Q: The target is the CheW-like domain of chemotaxis protein CheA from Cereibacter sphaeroides: VLDGMVVDVGGQTMVVPVSAIVETLRPRPADIHVLGSGDQVVAIRGSLVPIVDCGSIFGFRAPVRSYEESVLLLVETARQKLCALVVDTIHDQRQVVIKGLENGYGRIPGVAAATILGDGRIALIIAPEEAVDIGTS

The starting nanobody, numbered sequentially along its chain, is: QLQLVESGGGLVQPGGSLRLSCEASGFPFDLLPMGWYRQAPGKQRELVAFITPAGGAQYADSVKGRFTISRDNAKNTVYLQMNSLRPEDTAIYYCAALGDPRGDLGFYWGKGTPVTVSS

This is the structural model for those sequences.
């Protein structure tokens, strides 16, 4: 059982473990900065936090051009990295029964597990540390 | 029972193309996240491409730009178009589905279709 934030990314229902979420926010354009490398960061209380677009790292949609219609989930990983994950919408927070993706051989990068929701849709449980690593490498 | 039947594998020269097909039955196809995995001799099985019910797709870095995964919900079929094939693409290719037949959510696998890329 996992306490999860149910979100949508590119039409795919996903779940973010609540234990990794520091806060949710809708950014102001003035807080978004582009570094010399081309990487984007969001300014949060004097710190610059990398932005990871979940749609981009999973390939579920084209990268967003403006974060004004997006929700940022500020996550902290076990390695004490802070990162802002971009999702399209937040639906609700609920407890879900998770199933590990462990049929011996299969993995989906950035995904820890799956669950089935009450409407029959299969949701993918984001692995926050791996997703951040993919998005910041 | 969720059943997955692959086809389309074979022998092809470097630079050639193949199209793999996987027909799924035994679970509502429009709910199935699906993918193609491959296993070369002596190697671990690895993800090649993954496609969500909505059609969003993820690719291994080694195949980006050369392989395309797609789905046809009217035919309950997932495809892998493999272009610009290289000898290192030689492997058994497995269709996989993330499904919940009879309440047992998990990955379900086809028997595999071998692909050999050599002169």

Every structure and outcome here is predicted, and none is measured.

The first step changes binder phenylalanine 50, which rests on target Ile108, to glutamine. Does that do anything to predicted binding at all?

A: Yes, it weakens it greatly, and no reliable pose emerges. A polar amide is probably a poor substitute for a ring against this hydrophobic patch.

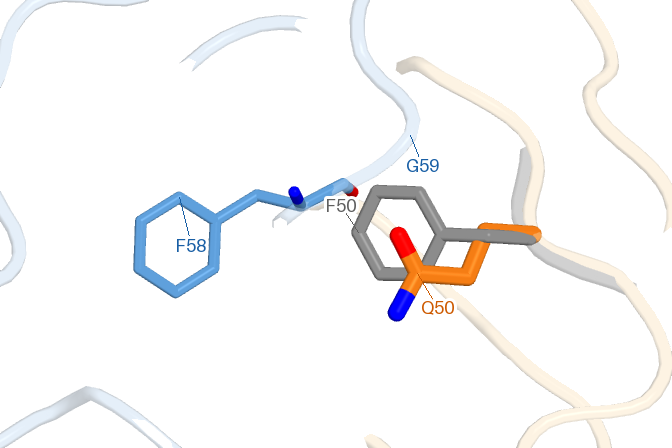
Phenylalanine 50 (gray) to glutamine (orange) near target Phe58 and Gly59 (blue), with the old binder laid onto the new pose. Here and below, any dashes link polar atoms that lie close in one sampled model; the text follows the consensus of the predictions, so the two can differ.

Q: Next come alanine 54 to glycine, alanine 57 to threonine and arginine 102 to glycine. Ala54 touches target Gly11, Ala57 shares a backbone hydrogen bond with target Gly59, and Arg102 has no lasting contact. Do these strengthen the predicted hold?

A: No, it gets slightly weaker. Neither glycine keeps in contact with the target, and Thr57 only grazes it, losing the backbone bond. Those losses may outweigh new hydrogen bonds from binder Arg45 and Gln58.

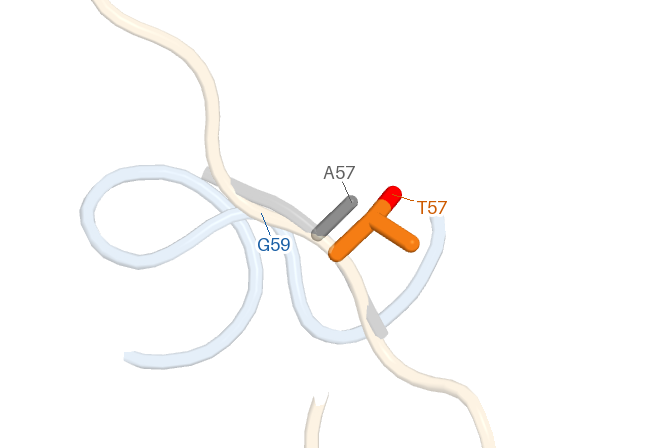
Alanine 57 to threonine, beside target Gly59.

Q: Gly99 in the binder's CDR3 brushes target Ile122. Tell me whether glycine 99 to valine leaves predicted binding better or worse than the working design, still the starting sequence.

A: Worse. Val99 still only brushes Ile122. Despite gains elsewhere, including a salt bridge, binder Leu98 loses target Ala114 and binder Phe107 loses target Leu101. The branched side chain may distort the loop.

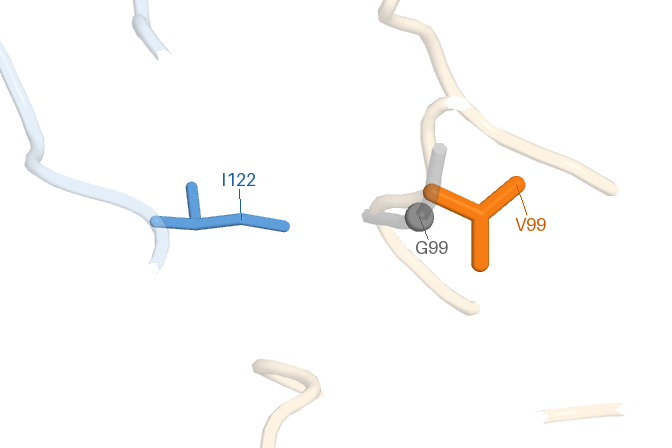
Glycine 99 to valine, beside target Ile122.

Q: Binder Asp100 lies against target Ile116. Say whether aspartate 100 to tyrosine hurts or helps predicted binding.

A: It hurts badly. Tyr100 still meets Ile116 and some contacts form elsewhere, but binder Leu98 and Leu105 both leave target Ala114, and binder Ala57 loses its backbone bond. Accommodating the ring seems to shift the interface.

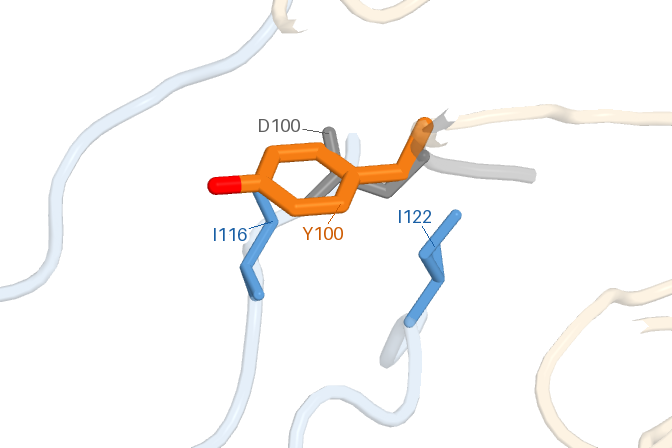
Aspartate 100 to tyrosine, with target Ile116 and Ile122.

Q: Does arginine 102 to glycine alone, at a binder position with no stable target contact, do anything to predicted binding?

A: Yes, it strengthens it, and this becomes the working design. Gly102 makes no lasting contact either, so contacts don't explain the gain. It does suggest that the earlier triple mutation suffered from its changes at 54 or 57.

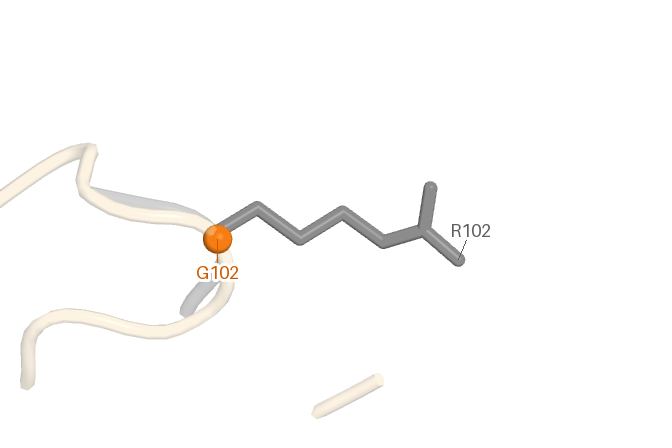
Arginine 102 to glycine, with no target residue close enough to draw.

Q: Does glycine 99 to alanine, where the binder skims target Ile122, strengthen the predicted hold?

A: No, it gets weaker. The contacts stay the same and offer no explanation. Since valine also costs something here, the loop may prefer a backbone shape that glycine adopts more easily.

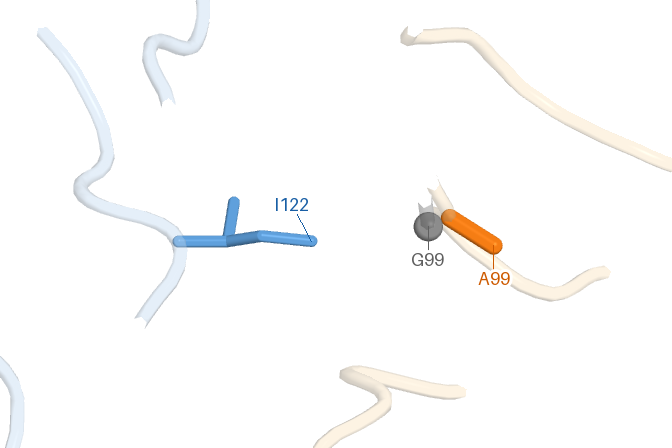
Glycine 99 to alanine, beside target Ile122.

Q: Back to the binder's ring on target Ile108. Tell me whether phenylalanine 50 to isoleucine leaves modelled binding better or worse.

A: Worse. Ile50 still reaches Ile108, but nearby contacts rearrange and binder Leu105 loses target Ile122. Together with the glutamine result, this suggests that the site wants the ring's size and shape as well as its hydrophobicity.

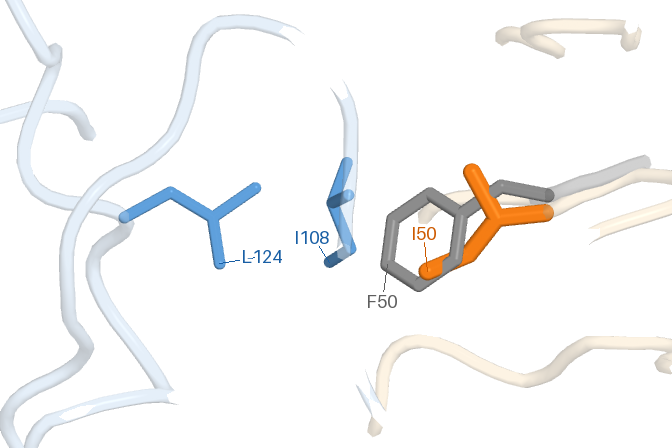
Phenylalanine 50 to isoleucine, with target Ile108 and Leu124.

Q: Pro53 in the binder's CDR2 lightly touches target Gln12. Say whether proline 53 to histidine is expected to hurt or help.

A: It hurts predicted binding. His53 makes only glancing contact with target Gly11, Gln12 and Arg121. The loop probably gives up proline's rigidity and gets little in return.

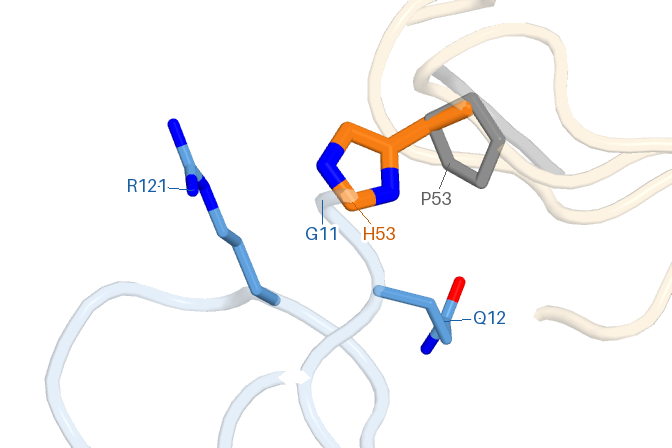
Proline 53 to histidine, with target Gly11, Gln12 and Arg121.

Q: Binder Gly56 just reaches target Gly59 and Phe60. Does glycine 56 to phenylalanine change computed binding at all?

A: Yes, it weakens it sharply. The ring settles against target Gly10 and Phe60, but binder Ala57 loses its backbone bond and binder Leu105 loses target Ile122. Although several contacts appear elsewhere, the bulk probably pushes CDR2 out of place.

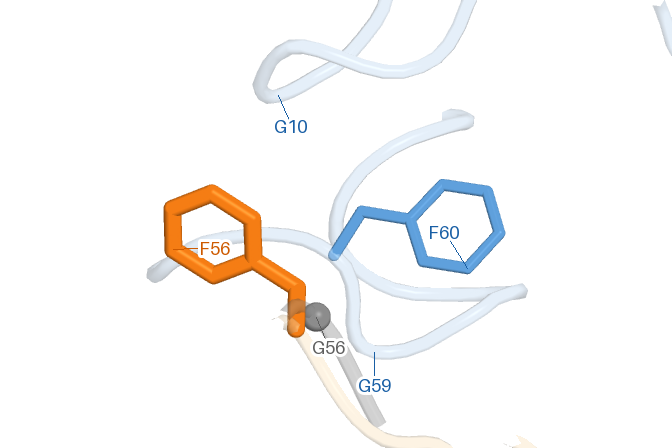
Glycine 56 to phenylalanine, with target Gly10, Gly59 and Phe60.

Q: In the working design, binder Gln58 leans on target Phe58 and hydrogen-bonds to the backbone of target Pro109. Does glutamine 58 to leucine strengthen the predicted hold?

A: No, it gets weaker. Leucine keeps the Phe58 contact but cannot make that hydrogen bond, and the backbone bond of binder Ala57 goes too. This position may need to span both target residues.

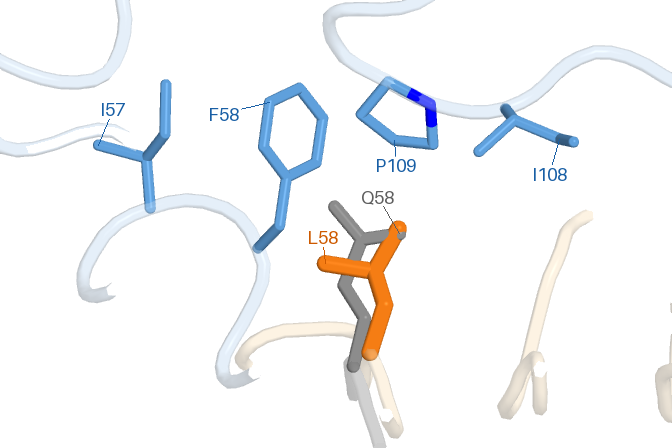
Glutamine 58 to leucine, with target Ile57, Phe58, Ile108 and Pro109.

Q: Binder Gly106 grazes target Lys99. Tell me whether glycine 106 to tryptophan leaves predicted binding better or worse.

A: Far worse, and the binder can no longer be placed with confidence. The position lies between binder Leu105 and Phe107, both in close contact with the target, so a large ring plausibly disrupts their fit.

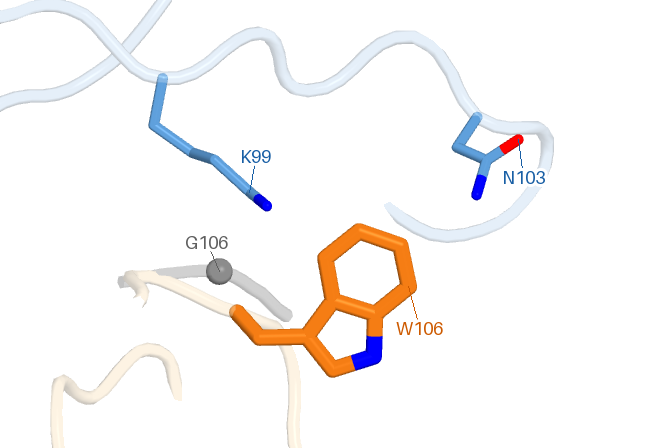
Glycine 106 to tryptophan, with target Lys99 and Asn103.

Q: Now take proline 53 to asparagine, glycine 56 to tyrosine and phenylalanine 107 to histidine. Pro53 skims target Gln12, Gly56 skims target Gly59 and Phe60, and Phe107 sits against target Leu101, Gly106 and Ile108. Say whether the set hurts or helps.

A: It hurts predicted binding severely, leaving no dependable pose. No single mutation can be blamed, though other replacements at 53 and 56 fare poorly, and histidine is more polar than the ring it replaces.

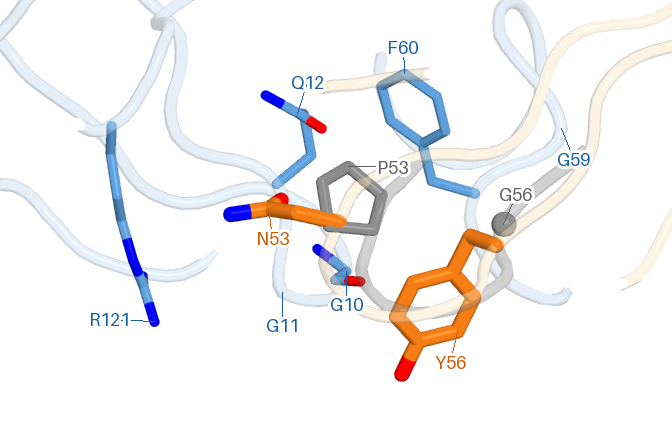
Glycine 56 to tyrosine and proline 53 to asparagine, with target Gly10, Gly11, Gln12, Gly59, Phe60 and Arg121.

Q: Binder Ala54 rests on target Gly11. Does alanine 54 to asparagine do anything to predicted binding?

A: Not really, it's neutral, so alanine stays. Asn54 keeps that contact and adds a hydrogen bond to the backbone of target Gly10. The new bond may only repay the cost of taking the amide out of water.

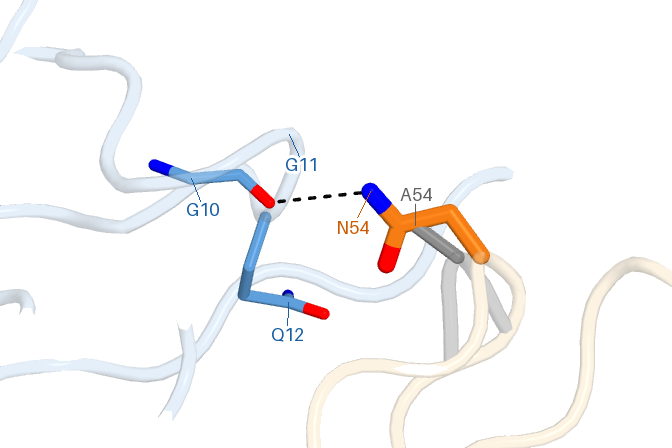
Alanine 54 to asparagine, with target Gly10, Gly11 and Gln12.

Q: The next step combines threonine 52 to isoleucine, glutamine 58 to methionine and glycine 99 to alanine. Thr52 touches target Gln12 and Phe60, Gln58 spans target Phe58 and Pro109, and Gly99 brushes target Ile122. Do they strengthen the predicted hold?

A: Yes, slightly, and all three enter the working design. Ile52 and Ala99 keep the same partners, while Met58 lies against both Phe58 and Pro109. Its flexible, nonpolar chain may replace the hydrogen bond with packing, but this step alone cannot assign credit.

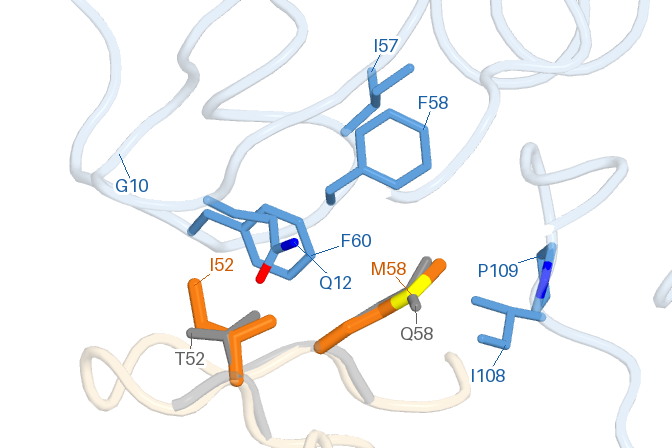
Glutamine 58 to methionine and threonine 52 to isoleucine, with target Gly10, Gln12, Ile57, Phe58, Phe60, Ile108 and Pro109.

Q: Consider reversing two of those, isoleucine 52 to threonine and methionine 58 to glutamine, while adding proline 53 to threonine. Between them, the old residues touch target Gln12, Phe60, Phe58 and Pro109. Tell me whether predicted binding ends up better or worse.

A: Far worse. Thr52 hydrogen-bonds to target Gln12 and Gln58 to target Pro109, but Thr53 only grazes Gln12, and binder Ala57 loses its backbone bond. Losing the proline may again unsettle CDR2, though the reversals could share the blame.

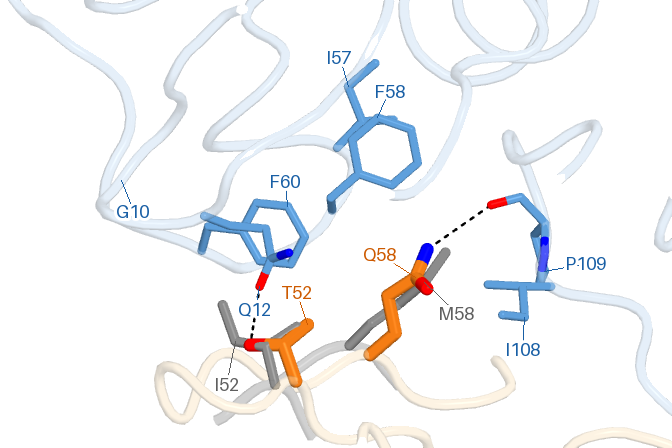
Methionine 58 to glutamine and isoleucine 52 to threonine, with target Gly10, Gln12, Ile57, Phe58, Phe60, Ile108 and Pro109.

Q: Binder Leu98 contacts target Ala114 and Ile122. Say whether leucine 98 to tryptophan hurts or helps modelled binding.

A: Neither, so leucine stays. Trp98 keeps both partners and adds target Lys99, Leu101 and Ala113. However, the binder's framework residues Tyr37, Arg45 and Leu47 each lose an interaction, so gains on one side probably cancel losses on the other.

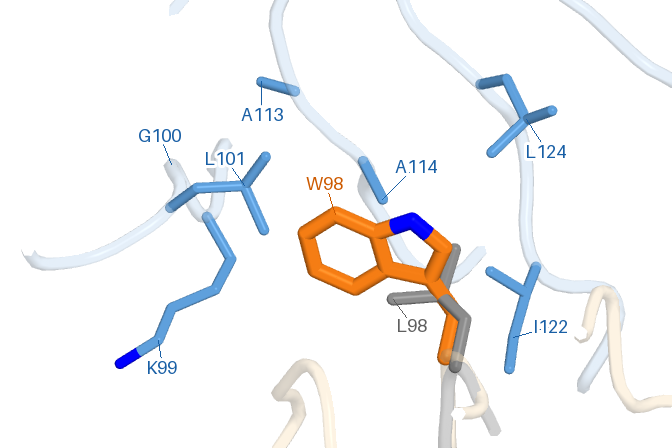
Leucine 98 to tryptophan, with target Lys99, Gly100, Leu101, Ala113, Ala114, Ile122 and Leu124.

Q: Does isoleucine 52 to threonine by itself, where the binder meets target Gln12 and Phe60, do anything to predicted binding?

A: Not really, and isoleucine stays. Thr52 hydrogen-bonds to Gln12 and still touches Phe60. Binder Ala57 loses its backbone bond and binder Met58 loses target Pro109, perhaps offset by new contacts from binder Leu31. With 52 indifferent and Ala99 unfavorable alone, Met58 is the likeliest source of that trio's gain.

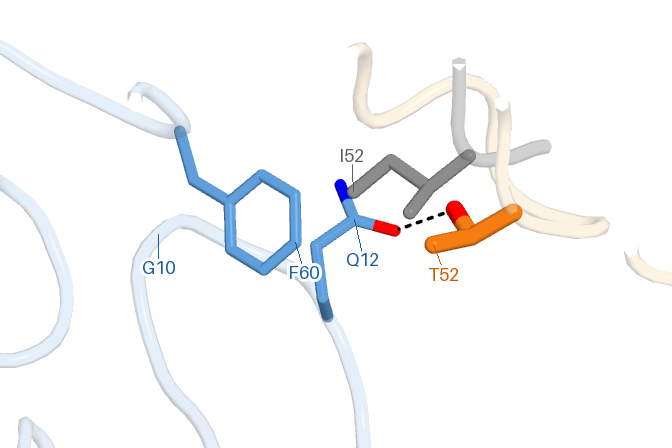
Isoleucine 52 to threonine, with target Gly10, Gln12 and Phe60.

Q: Pro33 in the binder's CDR1 now only just reaches target Ile122. Does proline 33 to leucine strengthen the predicted hold?

A: Yes, slightly, and it joins the working design. Leu33 fits against target Ile122 and Leu124. The longer side chain probably covers hydrophobic strand surface that proline leaves open.

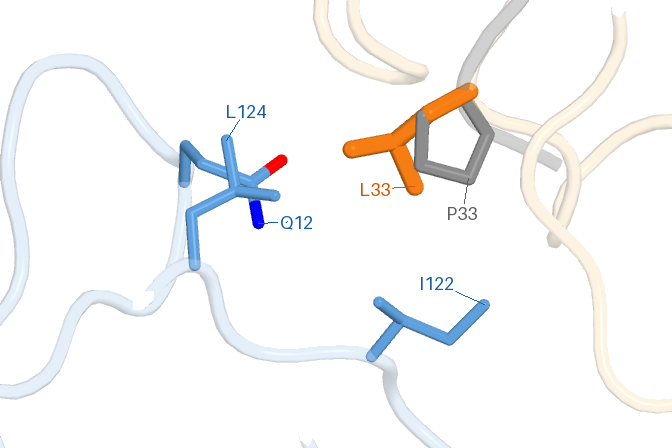
Proline 33 to leucine, with target Gln12, Ile122 and Leu124.

Q: Binder Phe107 nestles against target Leu101, Gly106 and Ile108. Tell me whether phenylalanine 107 to tyrosine leaves predicted binding better or worse.

A: Slightly worse. Tyr107 keeps the first two partners and hydrogen-bonds to the backbone of target Gly106, but loses Ile108. Satisfying the hydroxyl may draw the ring off its hydrophobic seat.

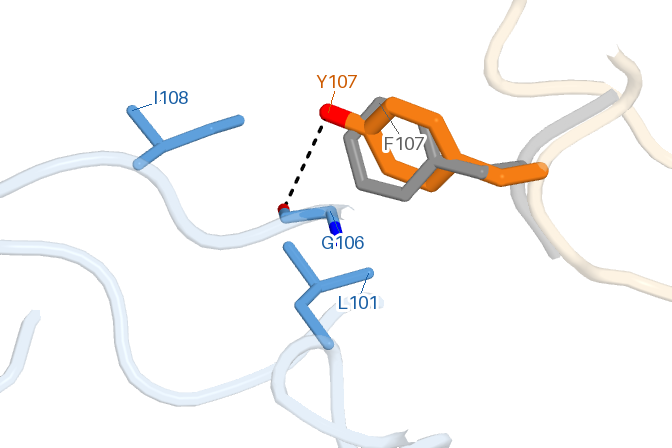
Phenylalanine 107 to tyrosine, with target Leu101, Gly106 and Ile108.

Q: Which design comes out best overall?

A: The predictions favor this one: QLQLVESGGGLVQPGGSLRLSCEASGFPFDLLLMGWYRQAPGKQRELVAFIIPAGGAMYADSVKGRFTISRDNAKNTVYLQMNSLRPEDTAIYYCAALADPGGDLGFYWGKGTPVTVSS

It carries proline 33 to leucine, threonine 52 to isoleucine, glutamine 58 to methionine, glycine 99 to alanine and arginine 102 to glycine. Its predicted binding is far better than the starting design's, and its interface is modelled with confidence.

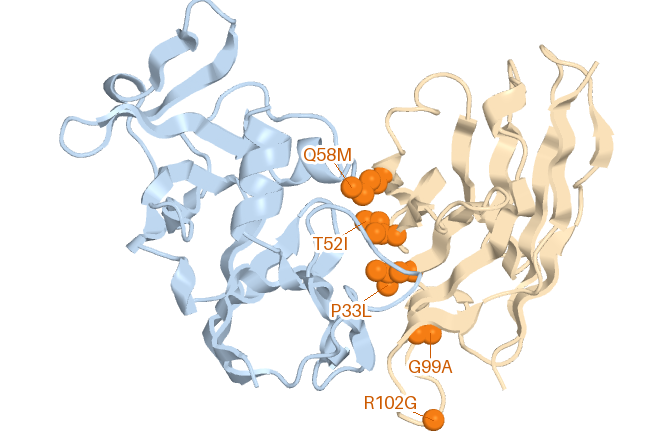
The whole final complex, with the target pale blue, the binder pale orange and side chains that differ from the start as orange spheres.

Q: What does this target want from a binder?

A: The predictions favor nonpolar side chains fitted to its hydrophobic surface. Binder Phe50 and Phe107 meet target Ile108, and phenylalanine beats the alternatives tried at both. Binder Leu33, Leu98 and Leu105 gather around target Ile122, while binder Met58 spans target Phe58 and Pro109. The binder's framework residues Tyr37, Arg45 and Trp109 hold the target loop from Tyr105 to Arg107, though no mutation tests them.

In the binder's loops, the predictions favor proline at 53, glycine at 56, 102 and 106, and aspartate over tyrosine at 100. Position 99 prefers glycine when changed alone, even though alanine is carried along. Position 52 accepts threonine or isoleucine, and 54 accepts alanine or asparagine. The backbone bond from binder Ala57 to target Gly59 often disappears in poorer designs, but its loss is not always costly.

They disfavor large rings in place of binder Gly56 or Gly106, and polar replacements for the two phenylalanines. An extra hydrogen bond or a wider contact is not expected to help when it displaces existing packing.